The target is an Ig-like SoxY domain-containing protein from a Deltaproteobacteria bacterium.

Target sequence: MRQLVEKSGGLSRRAFLRCLGAVIALTAVARELLFGAEAPGQAASLGLPLPEERVEATLRRLFGNRPLNQGDGKVRLELPLIAEDGANVAVTVEANLPMTTAAYVSNIYIISDKNRRPMIAKFSLAPEAGRAFIATSIRLAATTDVRAVVEMNDGILYAASKHVRVTVSGCGDVPQS

Starting binder sequence: MITISLPRMGKAPVEIEDNGERYKIYLDPNDREEYVEIPLPAPKVDFSVTRKDDRVTITVTPV

Computed backbone of the complex, before any changes:
């Protein structure tokens, strides 16, 4: 079968991929110039369609080596299962945790693994808030896990996450819409 | 005191709605889907808004 040889990386496919590769590279560079250019290669640090910061680096920067405890029964993260457009995704976070002067939720973080900057929002609370509750709309760049991380005043962390399918991607935290 | 840090949401003035239990803070007067809801930390509060490094910081301070 002639097409099997072509599909294993045949010349016409390679030539077409070169043209697509050039277009993709030019598009990636154009997006980088639009958001501020970075010089080194095609790595994630270039600001290609990849995040400006990988989520693993975000988690280490925010939380160090502290364990993200399972948030079952403690952290409620409400998101749609399917976001038809990633430009406006409703999110609600509520922590079923104390809000007393001795023990309270001091921070709530919203993190999207695939956004250019995974730490979308940070809420610093105090006991007088009475509830560990926030709601907002967020922008999602692609189908992704979205995490809520709740930090107690003693530094204990609780996390919940949900997977959100984004049907129309291409809107991240960029200001275009 | 409650502090909110978000990615830059534009330069629009913040509009605040108080329903007695929560504040709904609109980040863009032309797009009421851009908002934050937080609990009321006190019966009366002051708001301050600072924009720096592609982030907006909103501080809600009891009076």
């Amino acid at each position: 079968m002639r097409q099997l040889v072509e599909k294993s990386g045949g010349l016409s496919r390679r030539a077409f991929l070169r043209c697509l590769g050039a277009v993709i590279a030019l598009t990636a560079v154009a997006r980088e110039l639009l958001f501020g250019a970075e010089a080194p290669g095609q790595a994630a640090s270039l600001g290609l369609p990849l995040p400006e910061e990988r989520v693993e680096a975000t988690l280490r920067r925010l939380f160090g080596n502290r364990p993200l405890n399972q948030g079952d029964g403690k952290v409620r993260l409400e998101l749609p299962l399917i976001a038809e457009d990633g430009a406006n995704v409703a999110v609600t976070v509520e922590a079923n945790l104390p809000m007393t002067t001795a023990a309270y939720v001091s921070n709530i973080y919203i993190i999207s693994d695939k956004n250019r900057r995974p730490m979308i929002a940070k809420f610093s609370l105090a006991p007088e808030a009475g509830r560990a509750f926030i709601a907002t709309s967020i922008r999602l760049a692609a189908t992704t896990d979205v995490r809520a991380v709740v930090e107690m005043n003693d530094g204990i962390l609780y996390a919940a996450s949900k997977h959100v399918r984004v049907t129309v991607s291409g809107c991240g935290d960029v200001p275009q819409s | 005191m409650i502090t909110i840090s978000l990615p830059r949401m534009g330069k629009a003035p913040v509009e605040i709605e108080d329903n007695g239990e929560r504040y709904k803070i609109y980040l863009d007067p032309n797009d009421r889907e851009e908002y934050v809801e937080i609990p009321l930390p006190a019966p009366k509060v002051d708001f301050s808004v600072t924009r720096k490094d592609d982030r907006v910081t909103i501080t809600v301070t009891p009076v």

All structures and binding effects here are computed estimates that only experiments could confirm.

The first template is the starting binder, whose Pro39 rests against the target's Ala129, Arg131 and Phe133 while Pro62 grazes Glu128. How does it bind after changing proline 39 to leucine and proline 62 to asparagine?

Far more weakly, by prediction, and the template stays. The variant cannot be placed reliably on the target. Losing proline's rigidity may matter, but either change could be responsible.

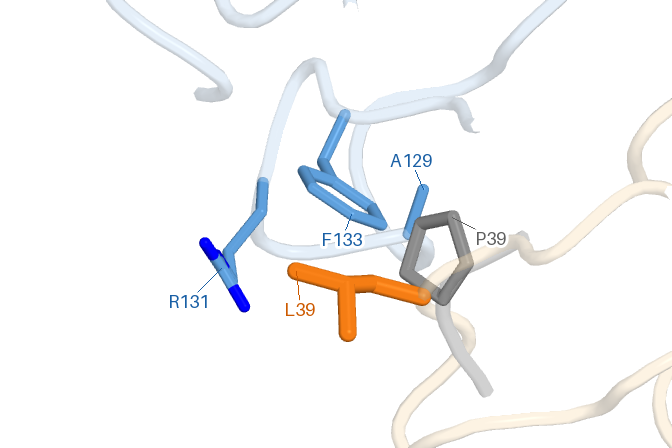
Proline 39 to leucine near Ala129, Arg131 and Phe133, with the old side chain gray, the new one orange and target residues blue. These views use one predicted model apiece and draw its polar contacts as dashes; only those that persist from model to model count as bonds in the text.

The binder's loop residue Pro41 lies against the target's Glu128. Is proline 41 to glutamate better, worse or a tie?

Much worse in the prediction, with no dependable binding position. The new negative charge probably repels Glu128.

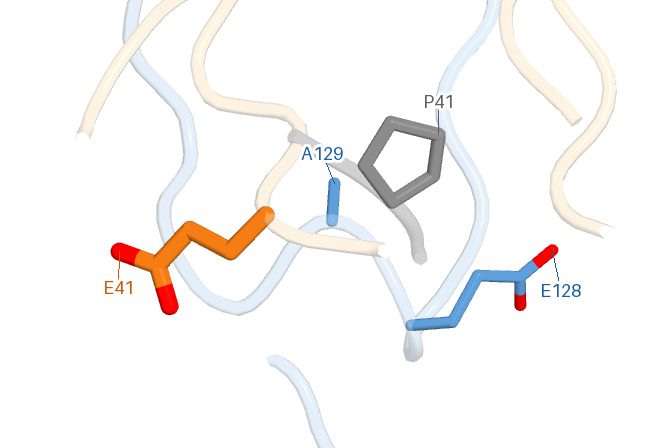
Proline 41 to glutamate near the target's Glu128 and Ala129.

The backbone of the binder's Met1 hydrogen-bonds to the target's Glu128. If we change methionine 1 to glutamine, do we lose affinity?

Yes, predicted affinity falls sharply. Gln1 keeps that bond and adds a backbone bond with the target's Ala126, but the binder shifts, pulling Ile38 off Phe123, Pro39 off Ala129 and Pro41 off Glu128. The lost packing seems to outweigh the gain.

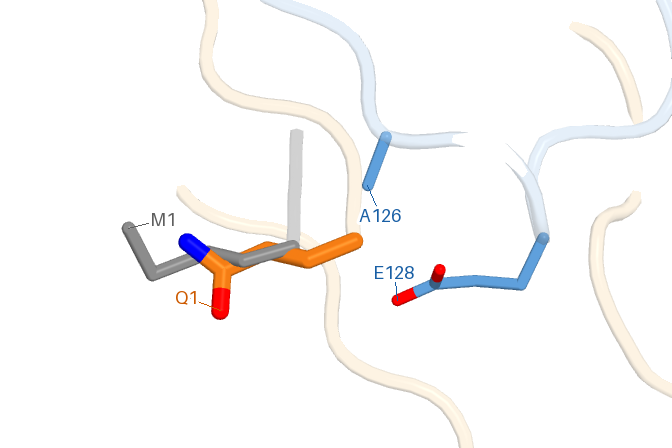
Methionine 1 to glutamine with the target's Ala126 and Glu128.

In the binder's fourth strand, Tyr35 leans on the target's Thr136 and Ser137, and its backbone bonds to Thr136. Would you expect tyrosine 35 to histidine to destabilise the complex?

Yes, the modelled complex is greatly destabilised. His35 keeps the bond and adds backbone pairing with Ser137, but loses the packing. As the binder moves, its Asp54 trades a salt bridge with the target's Arg117 for contact with Leu50, and its Glu33 loses a bond to Ser137. A smaller, more polar ring probably covers this surface poorly.

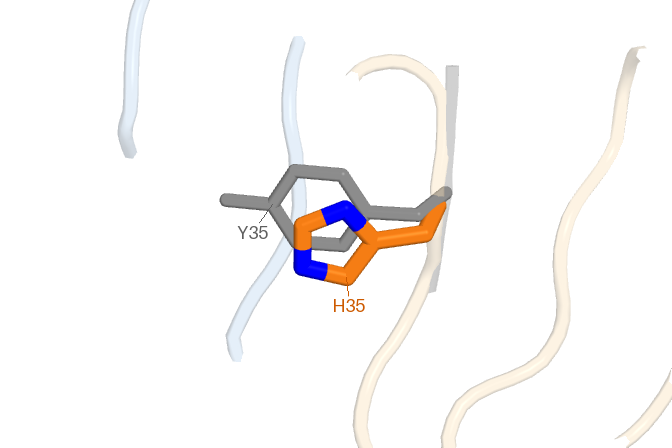
Tyrosine 35 to histidine in the binder.

The binder's Ser5, in its first strand, pairs backbones with the target's Lys122, and its Val36 sits against Phe123. With serine 5 to threonine and valine 36 to isoleucine, is binding stronger or weaker?

Predicted binding is far weaker, and no reliable complex emerges. Each change adds a carbon and could crowd the paired strands, but this step cannot separate their effects.

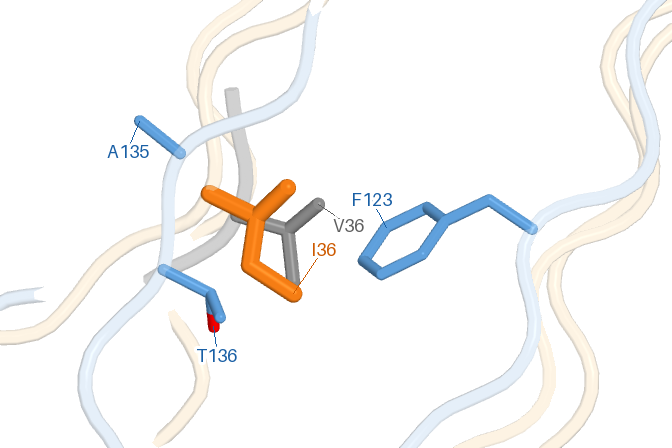
Valine 36 to isoleucine near the target's Phe123, Ala135 and Thr136.

The binder's loop residue Glu33 hydrogen-bonds to the target's Asn88 and, through its backbone, to Ser137, while Val36 meets Phe123. Is glutamate 33 to isoleucine with valine 36 to isoleucine a downgrade?

Yes, a large predicted downgrade, with the binder's placement uncertain. Isoleucine has no polar group to offer Asn88. Ile36 is also suspect, being shared with the previous step, though it is never tested alone.

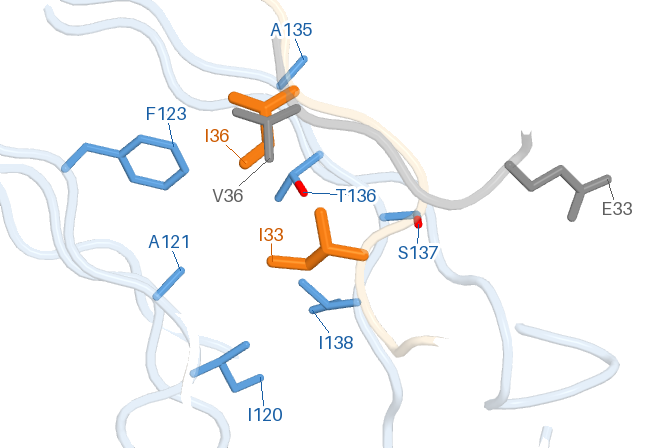
Glutamate 33 and valine 36, each to isoleucine, near target residues including Phe123, Thr136 and Ser137.

How does the binder compare with the template if only valine 36, its contact with the target's Phe123, changes to phenylalanine?

It is predicted to bind much more weakly and finds no convincing position. An aromatic ring might seem a good partner for Phe123, but there is probably too little room.

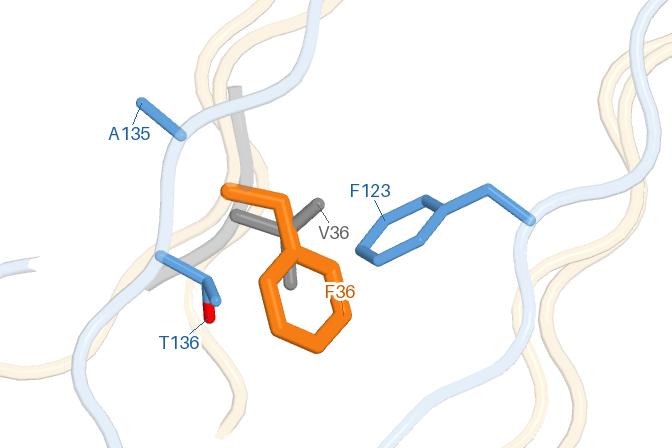
Valine 36 to phenylalanine near the target's Phe123, Ala135 and Thr136.

The binder's Glu37 touches the target's Ala135 and pairs with its backbone, while the loop residue Leu40 brushes Glu128 and Ala129. Is glutamate 37 to asparagine with leucine 40 to lysine better, worse or a tie?

Far worse, as computed, and no trustworthy complex forms. Asparagine tends to suit strands poorly and may disturb the pairing, although Lys40 could also be responsible.

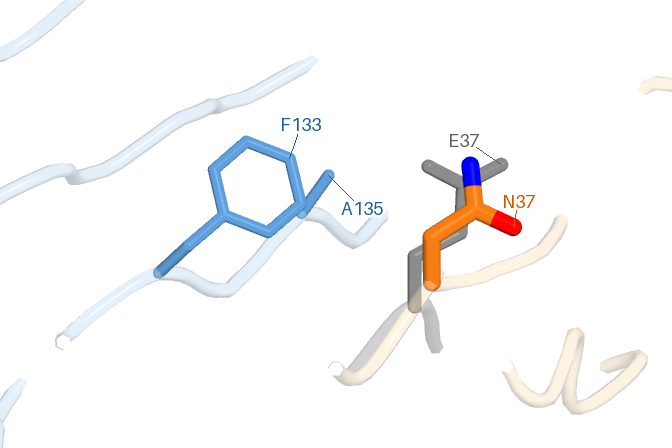
Glutamate 37 to asparagine near the target's Phe133 and Ala135.

The binder's Glu33 bonds to the target's Asn88 and Ser137, and its Pro41 touches Glu128. If we change glutamate 33 to aspartate and proline 41 to asparagine, do we lose affinity?

No, predicted affinity rises, and this variant becomes the template. Asp33 rests against Asn88 without the old bonds, and Asn41 only skims Glu128. The binder shifts, bringing Pro7 and Met9 onto the target's Val174 and bonding Arg8 to Ser177. It gives up the Ile38–Phe123 and Pro39–Ala129 contacts and the Asp54–Arg117 salt bridge. The new seating may explain the gain, but neither change can be credited alone.

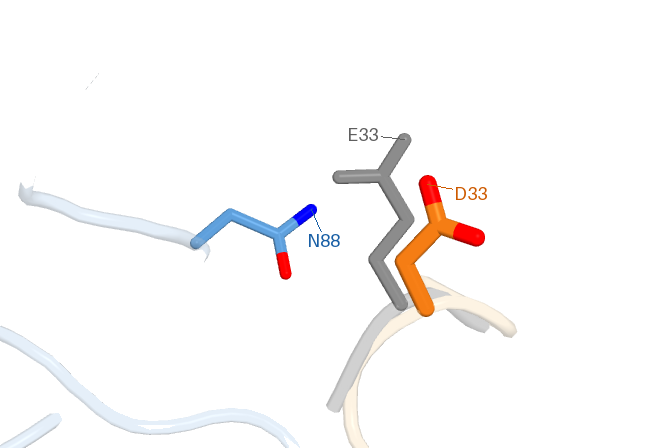
Glutamate 33 to aspartate beside the target's Asn88.

The binder's Pro39 now lies against the target's Arg131 and Phe133, and Leu40 grazes Glu128 and Ala129. Would you expect proline 39 to tyrosine with leucine 40 to asparagine to destabilise the complex?

No, the modelled complex is stabilised, and both changes join the template. Tyr39 keeps both contacts and hydrogen-bonds to Arg131, while Asn40 stays peripheral. The binder's Asn41 now pairs backbones with Glu128 and its Pro62 settles against that residue, as Pro7 and Arg8 leave the target's tail. A ring bearing a hydroxyl plausibly suits this aromatic and charged patch, though the two changes are not separated.

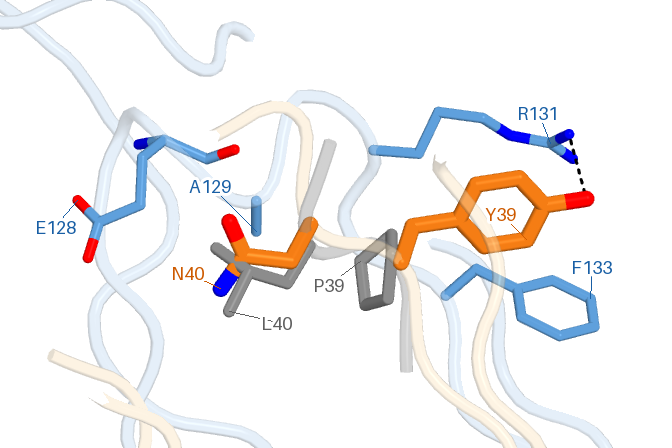
Proline 39 to tyrosine and leucine 40 to asparagine with the target's Glu128, Ala129, Arg131 and Phe133.

The binder's Tyr35 now covers the target's Ala135 and Thr136, with a backbone bond to Thr136. Does tyrosine 35 to tryptophan make binding stronger or weaker?

Stronger, by prediction, so Trp35 enters the template. It keeps those contacts, extends over Ser137 and pairs with its backbone. With a shift, the binder's Ile38 returns to Phe123 and Asp33 lies against Asn88. Histidine makes the same backbone bonds, so the broader ring is the likelier source of the gain.

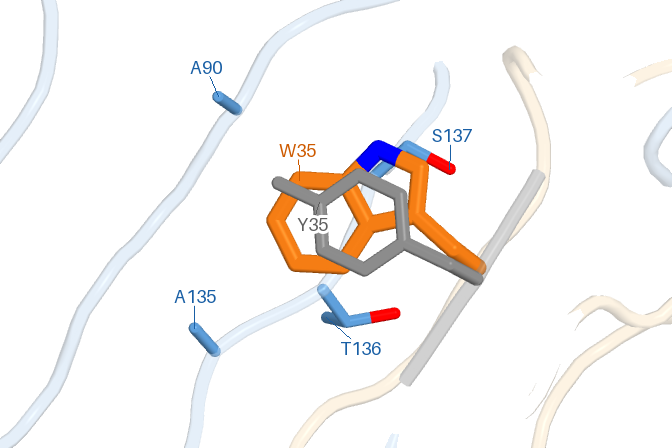
Tyrosine 35 to tryptophan with the target's Ala90, Ala135, Thr136 and Ser137.

The binder's Val36 nestles against the target's Phe123 and Thr136. Is valine 36 to alanine a downgrade?

Yes, a steep predicted downgrade, with no settled placement. Alanine probably leaves a gap and supports the strand less well. Since phenylalanine also fares badly, the site seems particular about size.

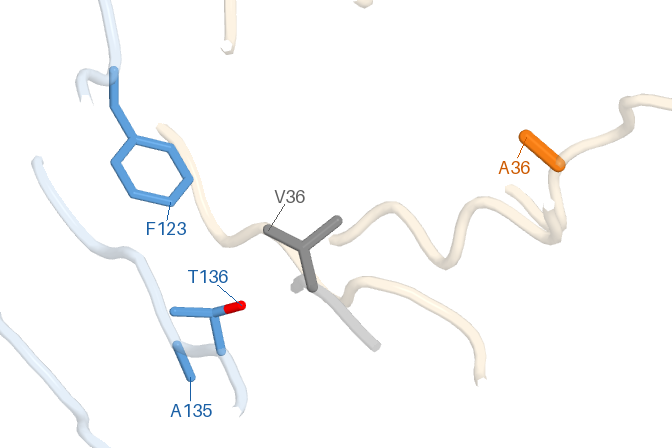
Valine 36 to alanine near the target's Phe123, Ala135 and Thr136.

The binder's Asn40 brushes the target's Glu128 and Ala129, and Arg55, in its sixth strand, bonds to the backbone of Ile120. How does it bind with asparagine 40 to glycine and arginine 55 to lysine?

Much more weakly, the prediction says. Neither new residue holds a lasting contact. The binder shifts, gaining Met1–Ala126 and Arg22–Phe133 contacts but losing Met1–Glu128, Pro7–Ile120 and Ile38–Phe123. Lysine may fail to replace arginine's longer reach, or glycine may loosen the loop.

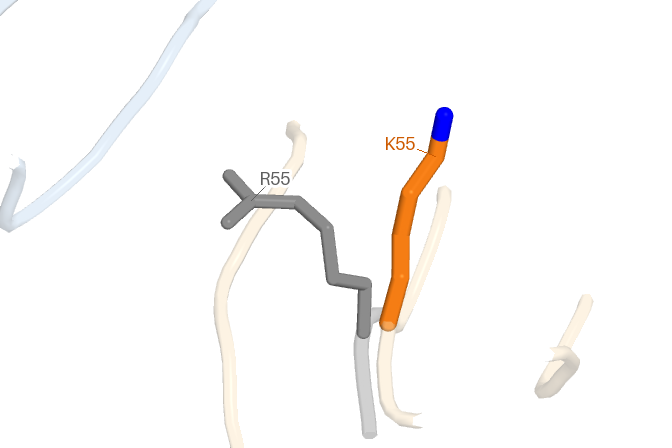
Arginine 55 to lysine in the binder.

In the binder's first strand, Thr3 pairs backbones with the target's Ser124. Is threonine 3 to isoleucine better, worse or a tie?

Far worse, as modelled. The binder shifts, yet Ile3 keeps the same pairing, so the contacts do not explain the drop.

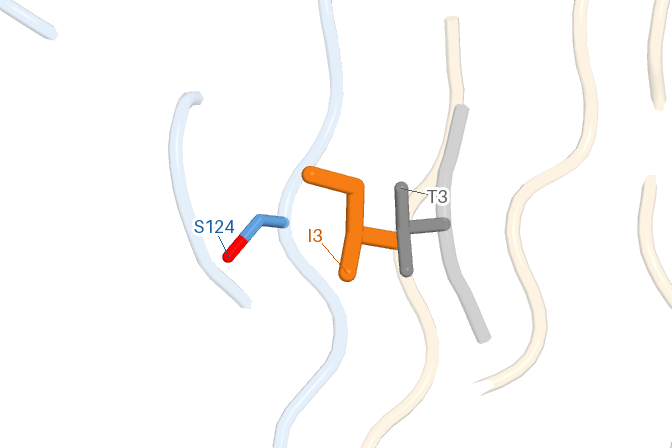
Threonine 3 to isoleucine beside the target's Ser124.

The binder's loop residue Arg8 has no lasting target contact, and Asn40 skims Glu128 and Ala129. If we change arginine 8 to threonine and asparagine 40 to tyrosine, do we lose affinity?

No, predicted affinity is about the same, and the template stays. Thr8 remains free, while Tyr40 lies against both target residues and bonds to Glu128. The binder gains Met1–Ala126 and Arg22–Phe133 contacts, and Asn41 switches its backbone bond from Glu128 to Ala129. However, the Glu34–Arg139 salt bridge and Tyr39–Arg131 bond disappear, so gains and losses apparently cancel.

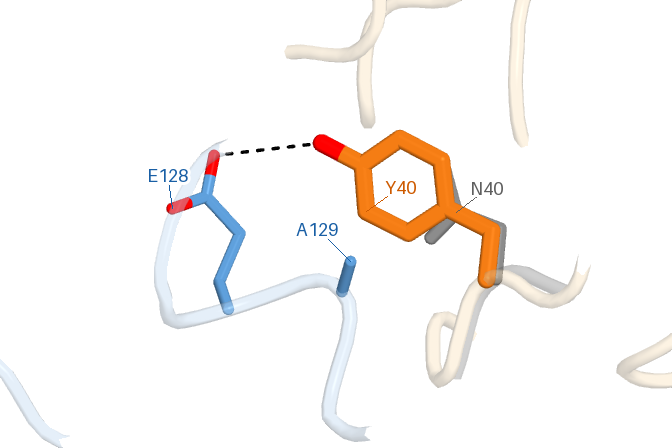
Asparagine 40 to tyrosine with the target's Glu128 and Ala129.

The binder's loop residue Asp54 now only just reaches the target's Arg117. Would you expect aspartate 54 to glycine to destabilise the complex?

Yes, the computed complex is much less stable. The binder shifts and Gly54 makes no lasting contact. So faint a lost contact explains little, though the missing charge or a floppier loop may matter.

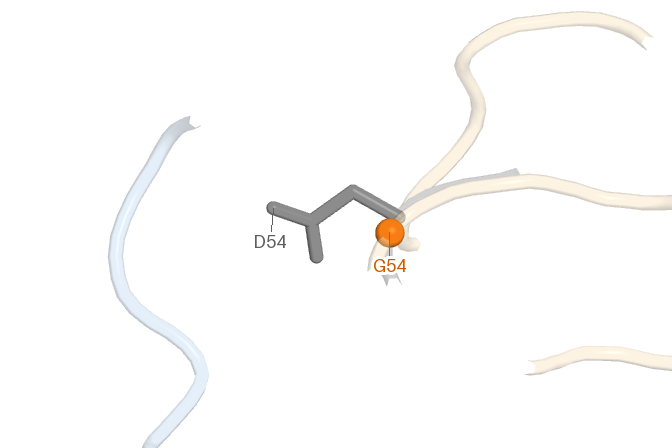
Aspartate 54 to glycine in the binder.

The binder's loop residue Met9 has no regular target partner, and Asp54 grazes Arg117. With methionine 9 to aspartate and aspartate 54 to glycine, is binding stronger or weaker?

Far weaker, by prediction. Neither new residue engages the target, and the shifted binder loses the bond from Arg55 to Ile120. Gly54 alone causes a large drop, so Asp9 need not be responsible.

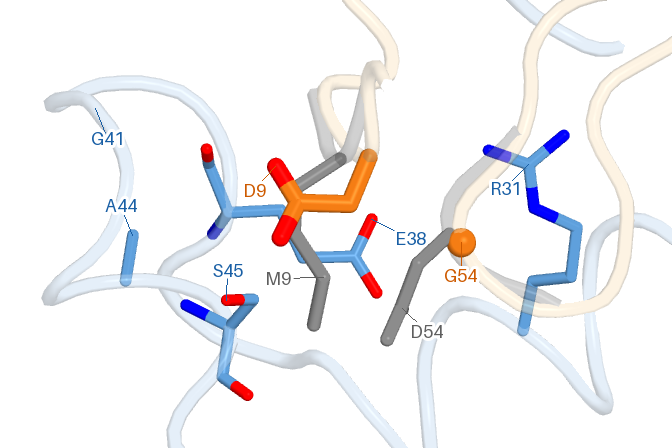
Methionine 9 to aspartate and aspartate 54 to glycine with the target's Arg31, Glu38, Gly41, Ala44 and Ser45.

In the binder's first strand, Leu6 rests on the target's Ala121. Is leucine 6 to lysine a downgrade?

Yes, a large predicted downgrade. Lys6 still touches Ala121 and bonds to Thr136 and the backbone of Ser137, but the binder moves and loses its Val36–Thr136, Tyr39–Arg131 and Asn41–Glu128 contacts. Burying a charge here probably costs more than the new bonds return.

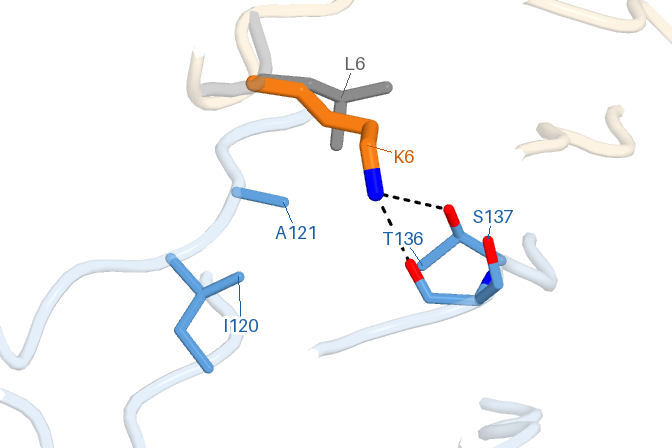
Leucine 6 to lysine with the target's Ile120, Ala121, Thr136 and Ser137.

The best design overall carries Asp33, Trp35, Tyr39, Asn40 and Asn41. It has a confidently modelled interface and is predicted to bind far better than the start.

Final binder sequence: MITISLPRMGKAPVEIEDNGERYKIYLDPNDRDEWVEIYNNAPKVDFSVTRKDDRVTITVTPV

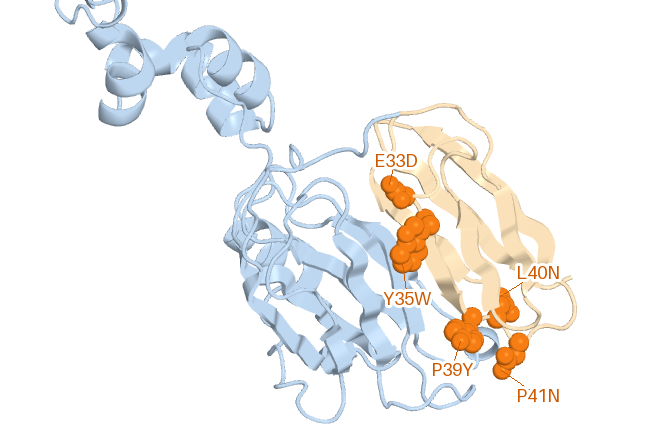
The final complex, with the target pale blue, the binder pale orange and side chains that differ from the start as orange spheres.

The predictions favor a binder that pairs backbones with the target on both sides: positions 3 and 5 with Ser124 and Lys122, and positions 35 and 37 with Ser137 and Ala135. Hydrophobic side chains fill the space between, with leucine at 6 on Ala121 and Ile4, Val36 and Ile38 around Phe123. Position 35 does best with a broad aromatic ring, and position 36 with valine.

At the edges, the favored design has tyrosine at 39 against Arg131 and Phe133, aspartate at 33 by Asn88, glutamate at 34 facing Arg139, neutral asparagine at 41 by Glu128, and arginine at 55 reaching Ile120. Met1, Thr3 and Asp54 are best kept. The predictions argue against a negative charge at 41, a buried charge at 6, a small polar ring at 35, resizing position 36, and new hydrogen bonds that come at the expense of packing.